Designing a minibinder against cytidine deaminase

The target was cytidine deaminase from Bacillota.

Target sequence: MENHELVALAKTAMERAYAPYSKFQVGAALLAKDGRVFLGCNVENASFGATICAERTAATKAVSEGAREFEKIAIVAGSGDYAAPCGICRQFLYEFMPDGEVILDSDEEGMKVVRLNDFLPMGFRGEDIK

Starting binder sequence: QRKYSEEELIEILREFVEEYLEENGYGNVYEIWNALLEEYPYIAKQLPRKFGLHDVLAIIEYLI

This is the structural model for those sequences.
Amino acid sequence: MENHELVALAKTAMERAYAPYSKFQVGAALLAKDGRVFLGCNVENASFGATICAERTAATKAVSEGAREFEKIAIVAGSGDYAAPCGICRQFLYEFMPDGEVILDSDEEGMKVVRLNDFLPMGFRGEDIK
Amino acid sequence: QRKYSEEELIEILREFVEEYLEENGYGNVYEIWNALLEEYPYIAKQLPRKFGLHDVLAIIEYLI
């Protein structure tokens, strides 16, 4: 799966976002190490705390289908610019892809690839718990 | 338009929330976010670029 193909899938997921409150659509396409792709979009709630990000929508689908090792995730926004993963999503993804990559896309600046670890200078996993 | 550092963006956001609350008395997370998007769209676009939308909204909630 090429990075630009994953971005294209993320854009299809973005169109299904439920974001009536922020008006900010986000889509995600997660590539598992077994080759499956899982799509997600943000699902907002009137109670902000109940909102689920596109990244976690995709990741929870993957885990619930038995994929627990991720290779990379594409994240796109309706703004047409980069949308960084939030801190919760960075930590959530780190559980399953500590060496994985985040693919971001911008209409003006193009696609860029960032290691997940570069968003989390000091990641935390269950392996670190004693 | 210029690109702001993460620190500058947080300061801008904090000042906006404070001014909004001084002018309006109160506001919820989405009301303040949408006001920012309407009044300063270039700033509003840069915030999710650096922090992701969820963290931007969480910061607004904390500042209320």

Every structure and binding effect described here was predicted by computation, not measured.

Round 1 combined Arg49Ala and Gly52Pro. Arg49, in the binder's third helix, formed salt bridges with target Asp81 and Glu109 and rested on Tyr82, while the binder's loop residue Gly52 grazed target Ala84, Pro85 and Cys86. Carrying both substitutions, the binder formed a weaker predicted interaction than the starting sequence, which remained the working design. Pro52 settled against the residues glycine had grazed, but Ala49 had no stable contact. The binder shifted, gaining some packing elsewhere while losing hydrogen bonds to the backbone of target Asn45 and Ala84, and the salt bridge from its Lys3 to target Glu109. Either substitution could have been responsible.

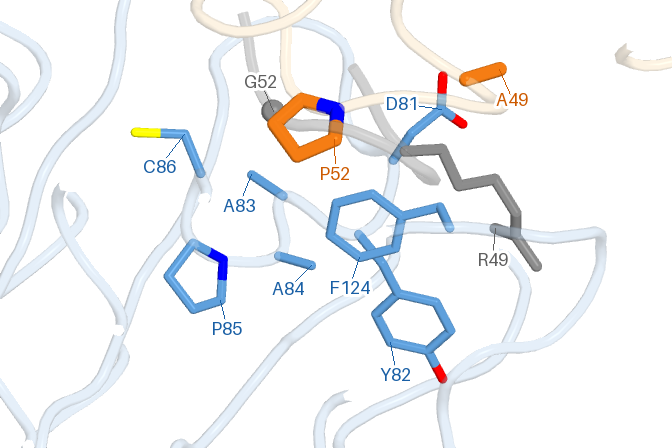
Gly52Pro and Arg49Ala near target Asp81, Tyr82, Ala84, Pro85 and Cys86, with old side chains gray, new ones orange and target residues blue. The close-ups each come from a single predicted structure, whose polar contacts are dashed; the description keeps to bonds found in a majority of the models.

Round 2 paired Pro48Lys with Arg49Lys. Binder Pro48, next to the salt-bridging arginine, lay against target Phe24 and shared a backbone hydrogen bond with target Ala84. Versus the working design, the variant was predicted to bind far worse. It could not be placed reliably on the target, perhaps because a charged lysine suited the aromatic face of Phe24 poorly.

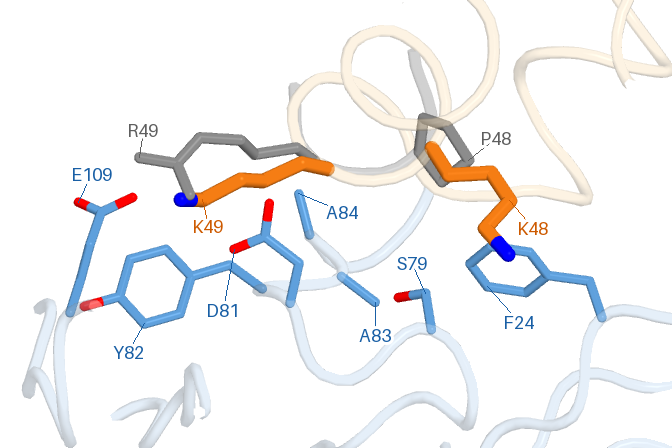
Pro48Lys and Arg49Lys, laid onto the working design's pose, near target Phe24, Asp81, Ala84 and Glu109.

Round 3 tried Phe51Trp and Leu57Lys. Binder Phe51 lightly touched target Ala84, Pro85, Cys86 and Arg90, and Leu57, in the fourth helix, leaned on target Phe48. The computed effect on binding, judged against the working design, was a large reduction. No dependable arrangement emerged. Tryptophan may have been too bulky, or lysine too polar for a hydrophobic contact.

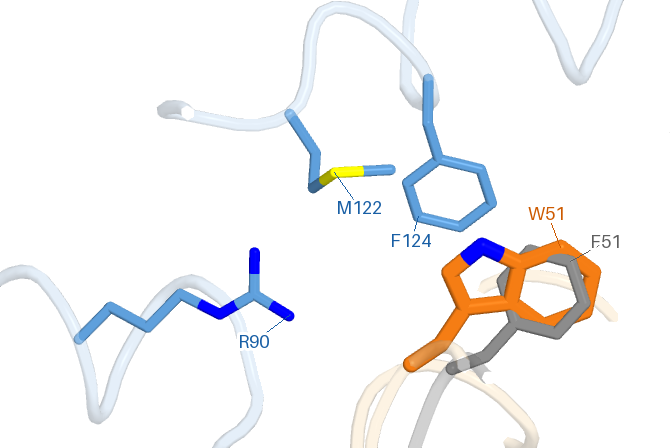
Phe51Trp beside target Arg90, Met122 and Phe124.

Round 4 introduced Arg49Glu and Leu57Met, reversing the charge that faced target Asp81 and Glu109 and altering the side chain on target Phe48. In the model, this variant engaged the target about as strongly as the working design did, and it was not kept. Glu49 lost the salt bridges but still touched target Tyr82, and Met57 preserved the hydrophobic contact. The salt bridges therefore seemed dispensable, unless methionine made up for their loss.

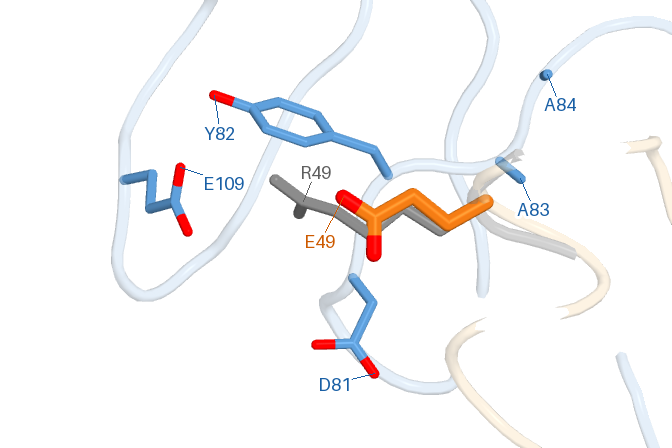
Arg49Glu with target Asp81, Tyr82 and Glu109.

Round 5 brought Leu37Tyr and Leu53Gln. Leu37, in the binder's second helix, just reached target Ser22, and Leu53, in the fourth, sat against target Phe24. Predicted binding was better than that of the working design, and both substitutions were carried forward. Gln53 stayed against Phe24, while Tyr37 had no lasting contact. Binder Arg49 added packing against target Asp81, and binder Lys3 lost its salt bridge. These contacts did not readily explain the gain.

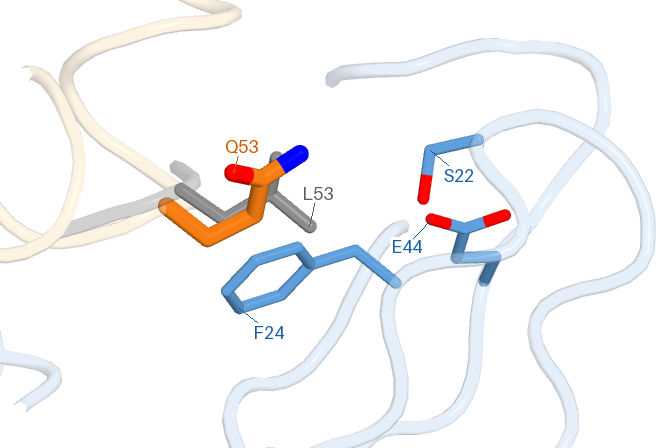
Leu53Gln among target Ser22, Phe24 and Glu44.

Round 6 tested Trp33Phe and Pro48Ile. Binder Trp33 touched target Ser22 and hydrogen-bonded to its backbone, while Pro48 still met target Phe24 and Ala84. With these substitutions, the binder formed a stronger modelled interaction than the working design and replaced it. Phe33 gave up the hydrogen bond but covered both Ser22 and Phe24. Ile48 kept proline's contacts and added target Ala83. Elsewhere, binder Tyr37 reached target Phe24, binder Lys45 met target Asp81, and binder Gln53 hydrogen-bonded to target Ser22. Fuller hydrophobic burial of Phe24 plausibly helped, though neither substitution could be credited alone.

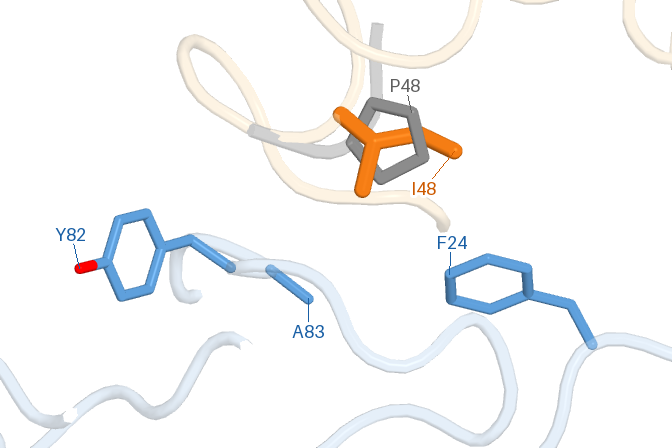
Pro48Ile beside target Phe24, Tyr82 and Ala83.

Round 7 made Asp55Met and Glu61Val in the binder's fourth helix. Asp55 lay against target Cys86 and hydrogen-bonded to the backbone of target Gly87, while Glu61 skimmed target Phe48. Compared with the working design, the pair was predicted to bind far worse. Met55 touched Cys86 and Gly87 without the hydrogen bond, and Val61 rested on Phe48. Covering a backbone amide while removing its acceptor is costly, which may have outweighed the added packing.

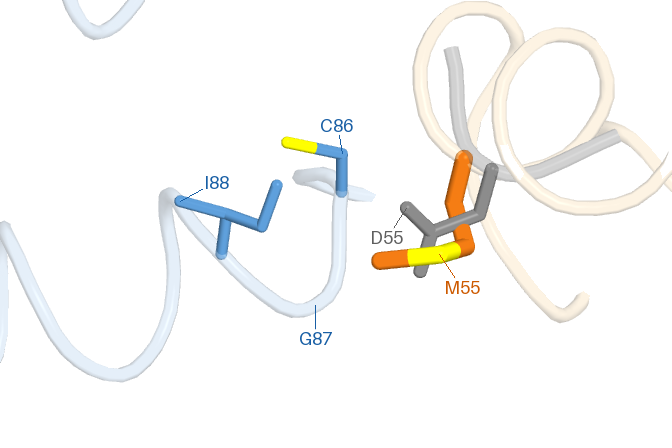
Asp55Met with target Cys86, Gly87 and Ile88.

Round 8 replaced the same binder residues, at target Cys86, Gly87 and Phe48, through Asp55Pro and Glu61Leu. The predicted effect, relative to the working design, was a steep fall in binding. The binder's position was left uncertain. Proline, like methionine, could not supply aspartate's side-chain hydrogen bond, and it may also have disturbed the helix.

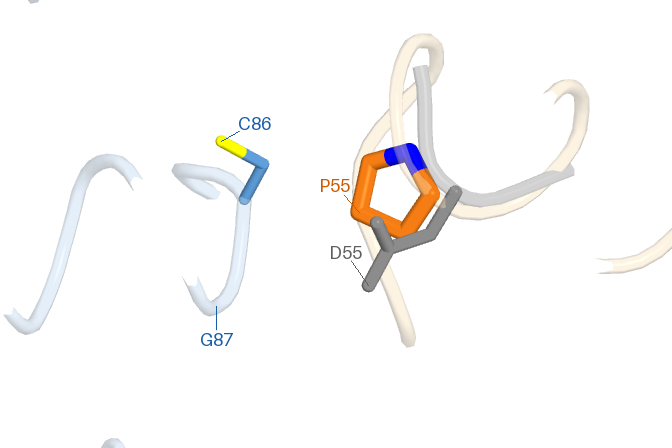
Asp55Pro next to target Cys86 and Gly87.

Round 9 combined Gly52Leu and His54Met. Binder Gly52 brushed target Ala84, and binder His54 nestled among target Phe48, Thr51, Cys53 and Cys86. The variant was computed to engage the target far less strongly than the working design did. No trustworthy complex was obtained. The loop may have lacked room for leucine, or methionine may have fitted poorly where the flat, polar histidine ring had been.

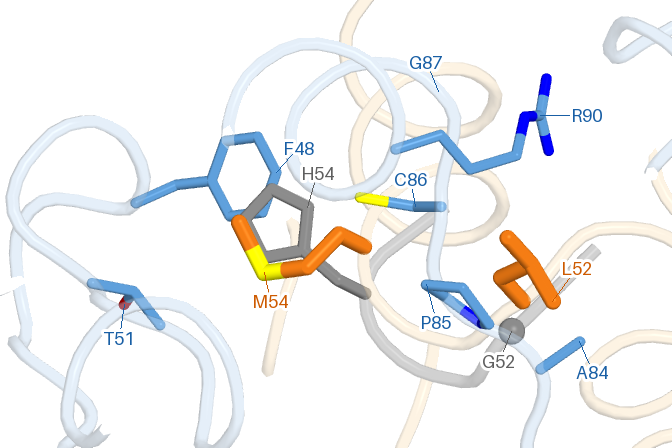
His54Met and Gly52Leu near target Phe48, Thr51, Ala84 and Cys86.

Round 10 tried Lys45Arg with Arg49Ala. In the binder's third helix, Lys45 touched target Asp81, and Arg49 held its contacts with target Asp81, Tyr82 and Glu109. Modelled binding after the substitutions was worse than that of the working design. Arg45 made its own salt bridge to Asp81, while Ala49 kept only the Tyr82 contact. The new bridge apparently did not compensate, possibly because alanine covered less surface than a long side chain.

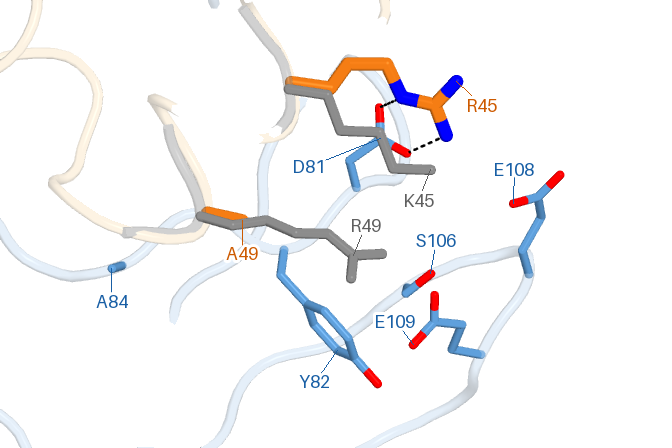
Arg49Ala and Lys45Arg with target Asp81, Tyr82 and Glu109.

Round 11 introduced Ile48Tyr and Ala58Phe. Binder Ile48 packed against target Phe24 and Ala83, and binder Ala58 against target Phe48. Bearing these rings, the binder formed a far weaker predicted interaction than the working design. Yet Tyr48 added contact with target Tyr82 and a hydrogen bond to target Ser79, and Phe58 reached target Ile88. Binder Phe33, however, lost touch with target Phe24. The extra bulk may have kept the rest of the interface from seating closely.

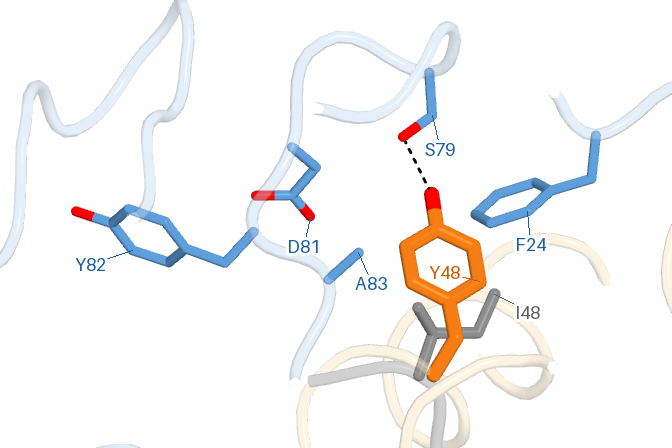
Ile48Tyr among target Phe24, Ser79, Tyr82 and Ala83.

Round 12 paired Tyr30Asn with Asp55Val. Tyr30, in the binder's second helix, touched target Tyr21, Ser22 and Phe48 and hydrogen-bonded to target Thr51 and the Asn45 backbone. Binder Asp55 held the backbone of target Gly87. Against the working design, the variant was expected to bind far worse. Its placement was unresolved. Asparagine was probably too short to span tyrosine's partners, and valine's side chain offered no hydrogen-bond acceptor.

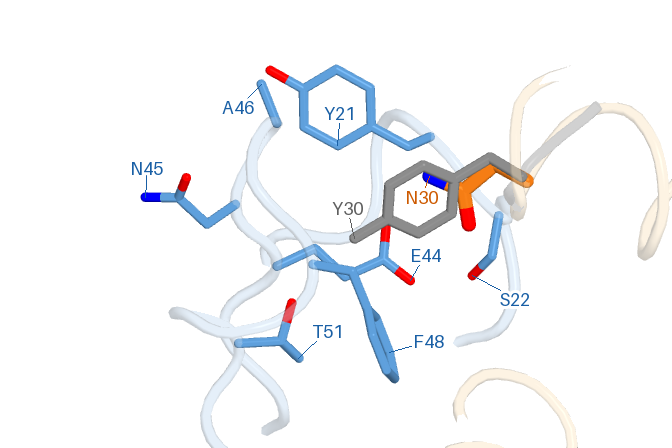
Tyr30Asn, superimposed on the working design's pose, near target Tyr21, Ser22, Asn45, Phe48 and Thr51.

Round 13 tested Arg49Lys and Phe51Tyr. Binder Arg49 bridged to target Asp81 and Glu109, and binder Phe51 grazed target Ala84 through Cys86, along with Arg90. Judged against the working design, the effect was a large loss of predicted binding. Lys49 kept contact with target Tyr82 but made no salt bridges and lay near the positive charge of target Lys112. Tyr51 touched as lightly as phenylalanine had. Charge repulsion, or a hydroxyl without a partner, could have caused the loss.

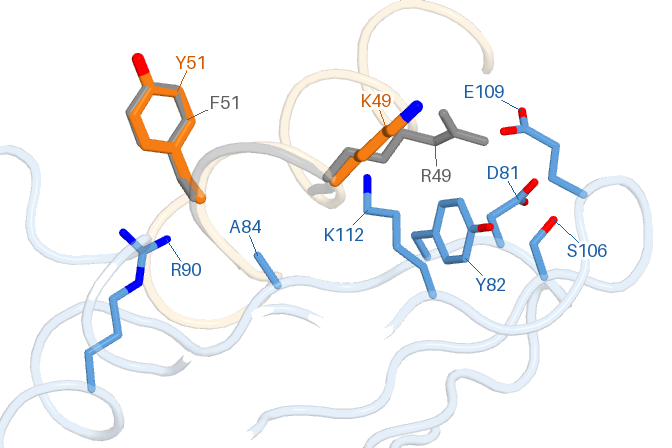
Arg49Lys and Phe51Tyr near target Asp81, Tyr82, Arg90, Glu109 and Lys112.

Round 14 brought Tyr37Met and Arg49Tyr. Binder Tyr37 rested on target Phe24, and Arg49 again faced target Asp81, Tyr82 and Glu109. The modelled variant engaged the target about as strongly as the working design, which stayed unchanged. Met37 maintained the Phe24 contact, while Tyr49 lay against Tyr82 and hydrogen-bonded to target Lys112. As in round 4, a sizeable side chain at binder position 49 seemed able to serve without a positive charge.

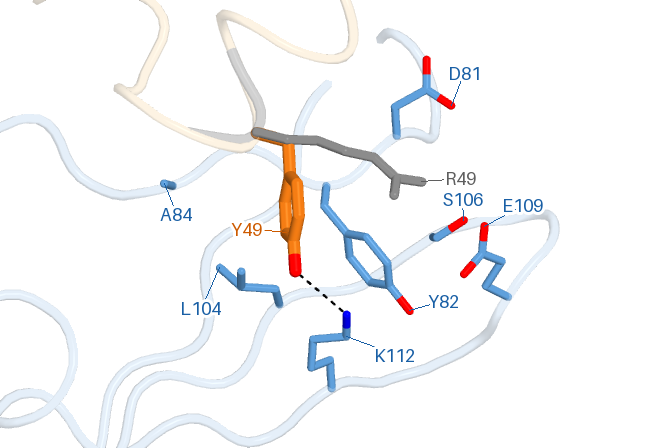
Arg49Tyr with target Asp81, Tyr82, Glu109 and Lys112.

Round 15 made Phe51Ala and Gly52Thr, where the binder's third helix ran into a loop. Both old residues had only glancing contacts, around target Ala84. Computed binding afterward was far worse than that of the working design. The model settled on no reliable orientation. Such light contacts hardly explained the loss, so these residues may instead have shaped the binder's own turn, with phenylalanine supplying packing and glycine allowing unusual backbone angles.

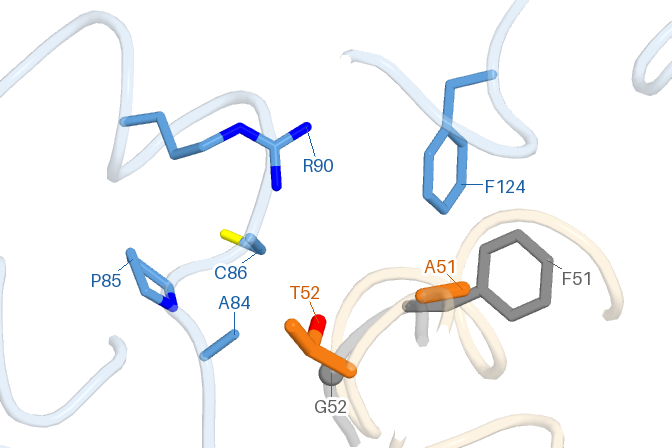
Gly52Thr and Phe51Ala beside target Ala84, Pro85, Cys86 and Arg90.

Round 16 combined Gln53His and Ala58Ser. Binder Gln53 hydrogen-bonded to target Ser22 and touched target Phe24, while binder Ala58 lay on target Phe48. Carrying this pair, the binder formed a stronger predicted interaction than the working design, and both substitutions were kept. His53 retained glutamine's contacts, and Ser58 only brushed Phe48. Histidine may have offered Phe24 a flat ring while preserving the hydrogen bond, but its contribution was not separated from serine's.

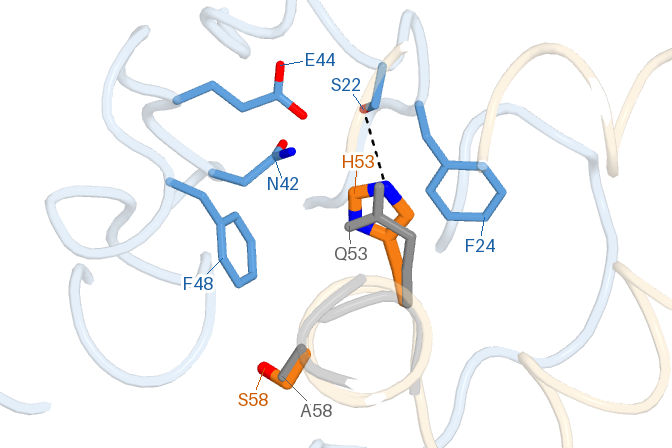
Gln53His and Ala58Ser with target Ser22, Phe24 and Phe48.

Round 17 tried Lys50Arg and His53Phe. The backbone of binder Lys50 hydrogen-bonded to target Arg90, and binder His53 met target Ser22 and Phe24. Versus the working design, the variant was predicted to bind worse. Arg50 kept the backbone bond. Phe53 packed against Ser22 and Phe24 without a hydrogen bond, and binder Val29 lost contact with target Phe48. Together with round 5, this suggested that binder position 53 benefited from a polar group.

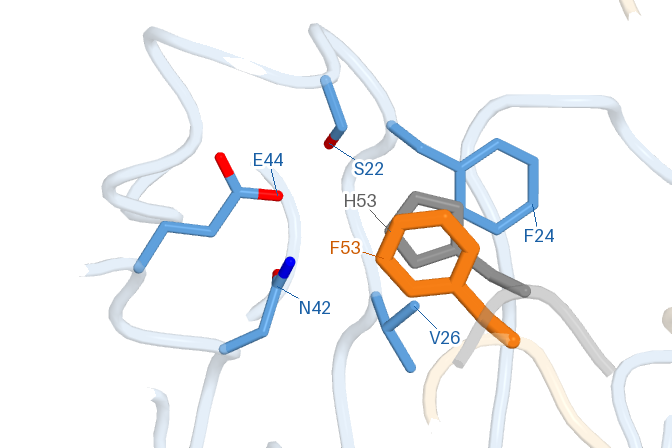
His53Phe among target Ser22, Phe24, Val26, Asn42 and Glu44.

The best design overall came from round 16 and carried Trp33Phe, Leu37Tyr, Pro48Ile, Leu53His (by way of glutamine) and Ala58Ser. It was predicted to bind far better than the starting binder, and its interface was modelled with confidence.

Final binder sequence: QRKYSEEELIEILREFVEEYLEENGYGNVYEIFNALYEEYPYIAKQLIRKFGHHDVLSIIEYLI

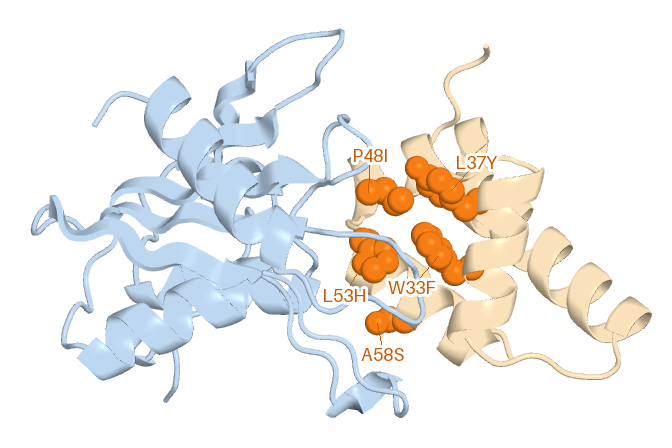
The whole final complex, with the target pale blue, the binder pale orange and side chains that differ from the start as orange spheres.

The predictions favored a binder that surrounded target Phe24 with hydrophobic side chains, here Phe33, Ile48 and tyrosine or methionine at 37, while binder His53 combined packing with a hydrogen bond to target Ser22. Target Phe48 was covered by binder Val29, Tyr30, His54 and Leu57, with methionine tolerated at 57. They also favored keeping the hydrogen bonds from binder Tyr30, Asn34, Ile48 and Asp55 to the target's backbone, and from the binder's backbone at 50 to target Arg90. At binder position 49, arginine, glutamate and tyrosine all appeared acceptable against target Tyr82.

Because substitutions came in pairs, the features to avoid remained inferences. The predictions disfavored binders that lost the acceptor at 55, replaced Tyr30, Phe51, Gly52 or His54, put lysine at 48, 49 or 57, or carried alanine at 49 or phenylalanine at 53. They also preferred a medium hydrophobic side chain at 48 and a small one at 58 over large rings at both, even though the rings touched more of the target.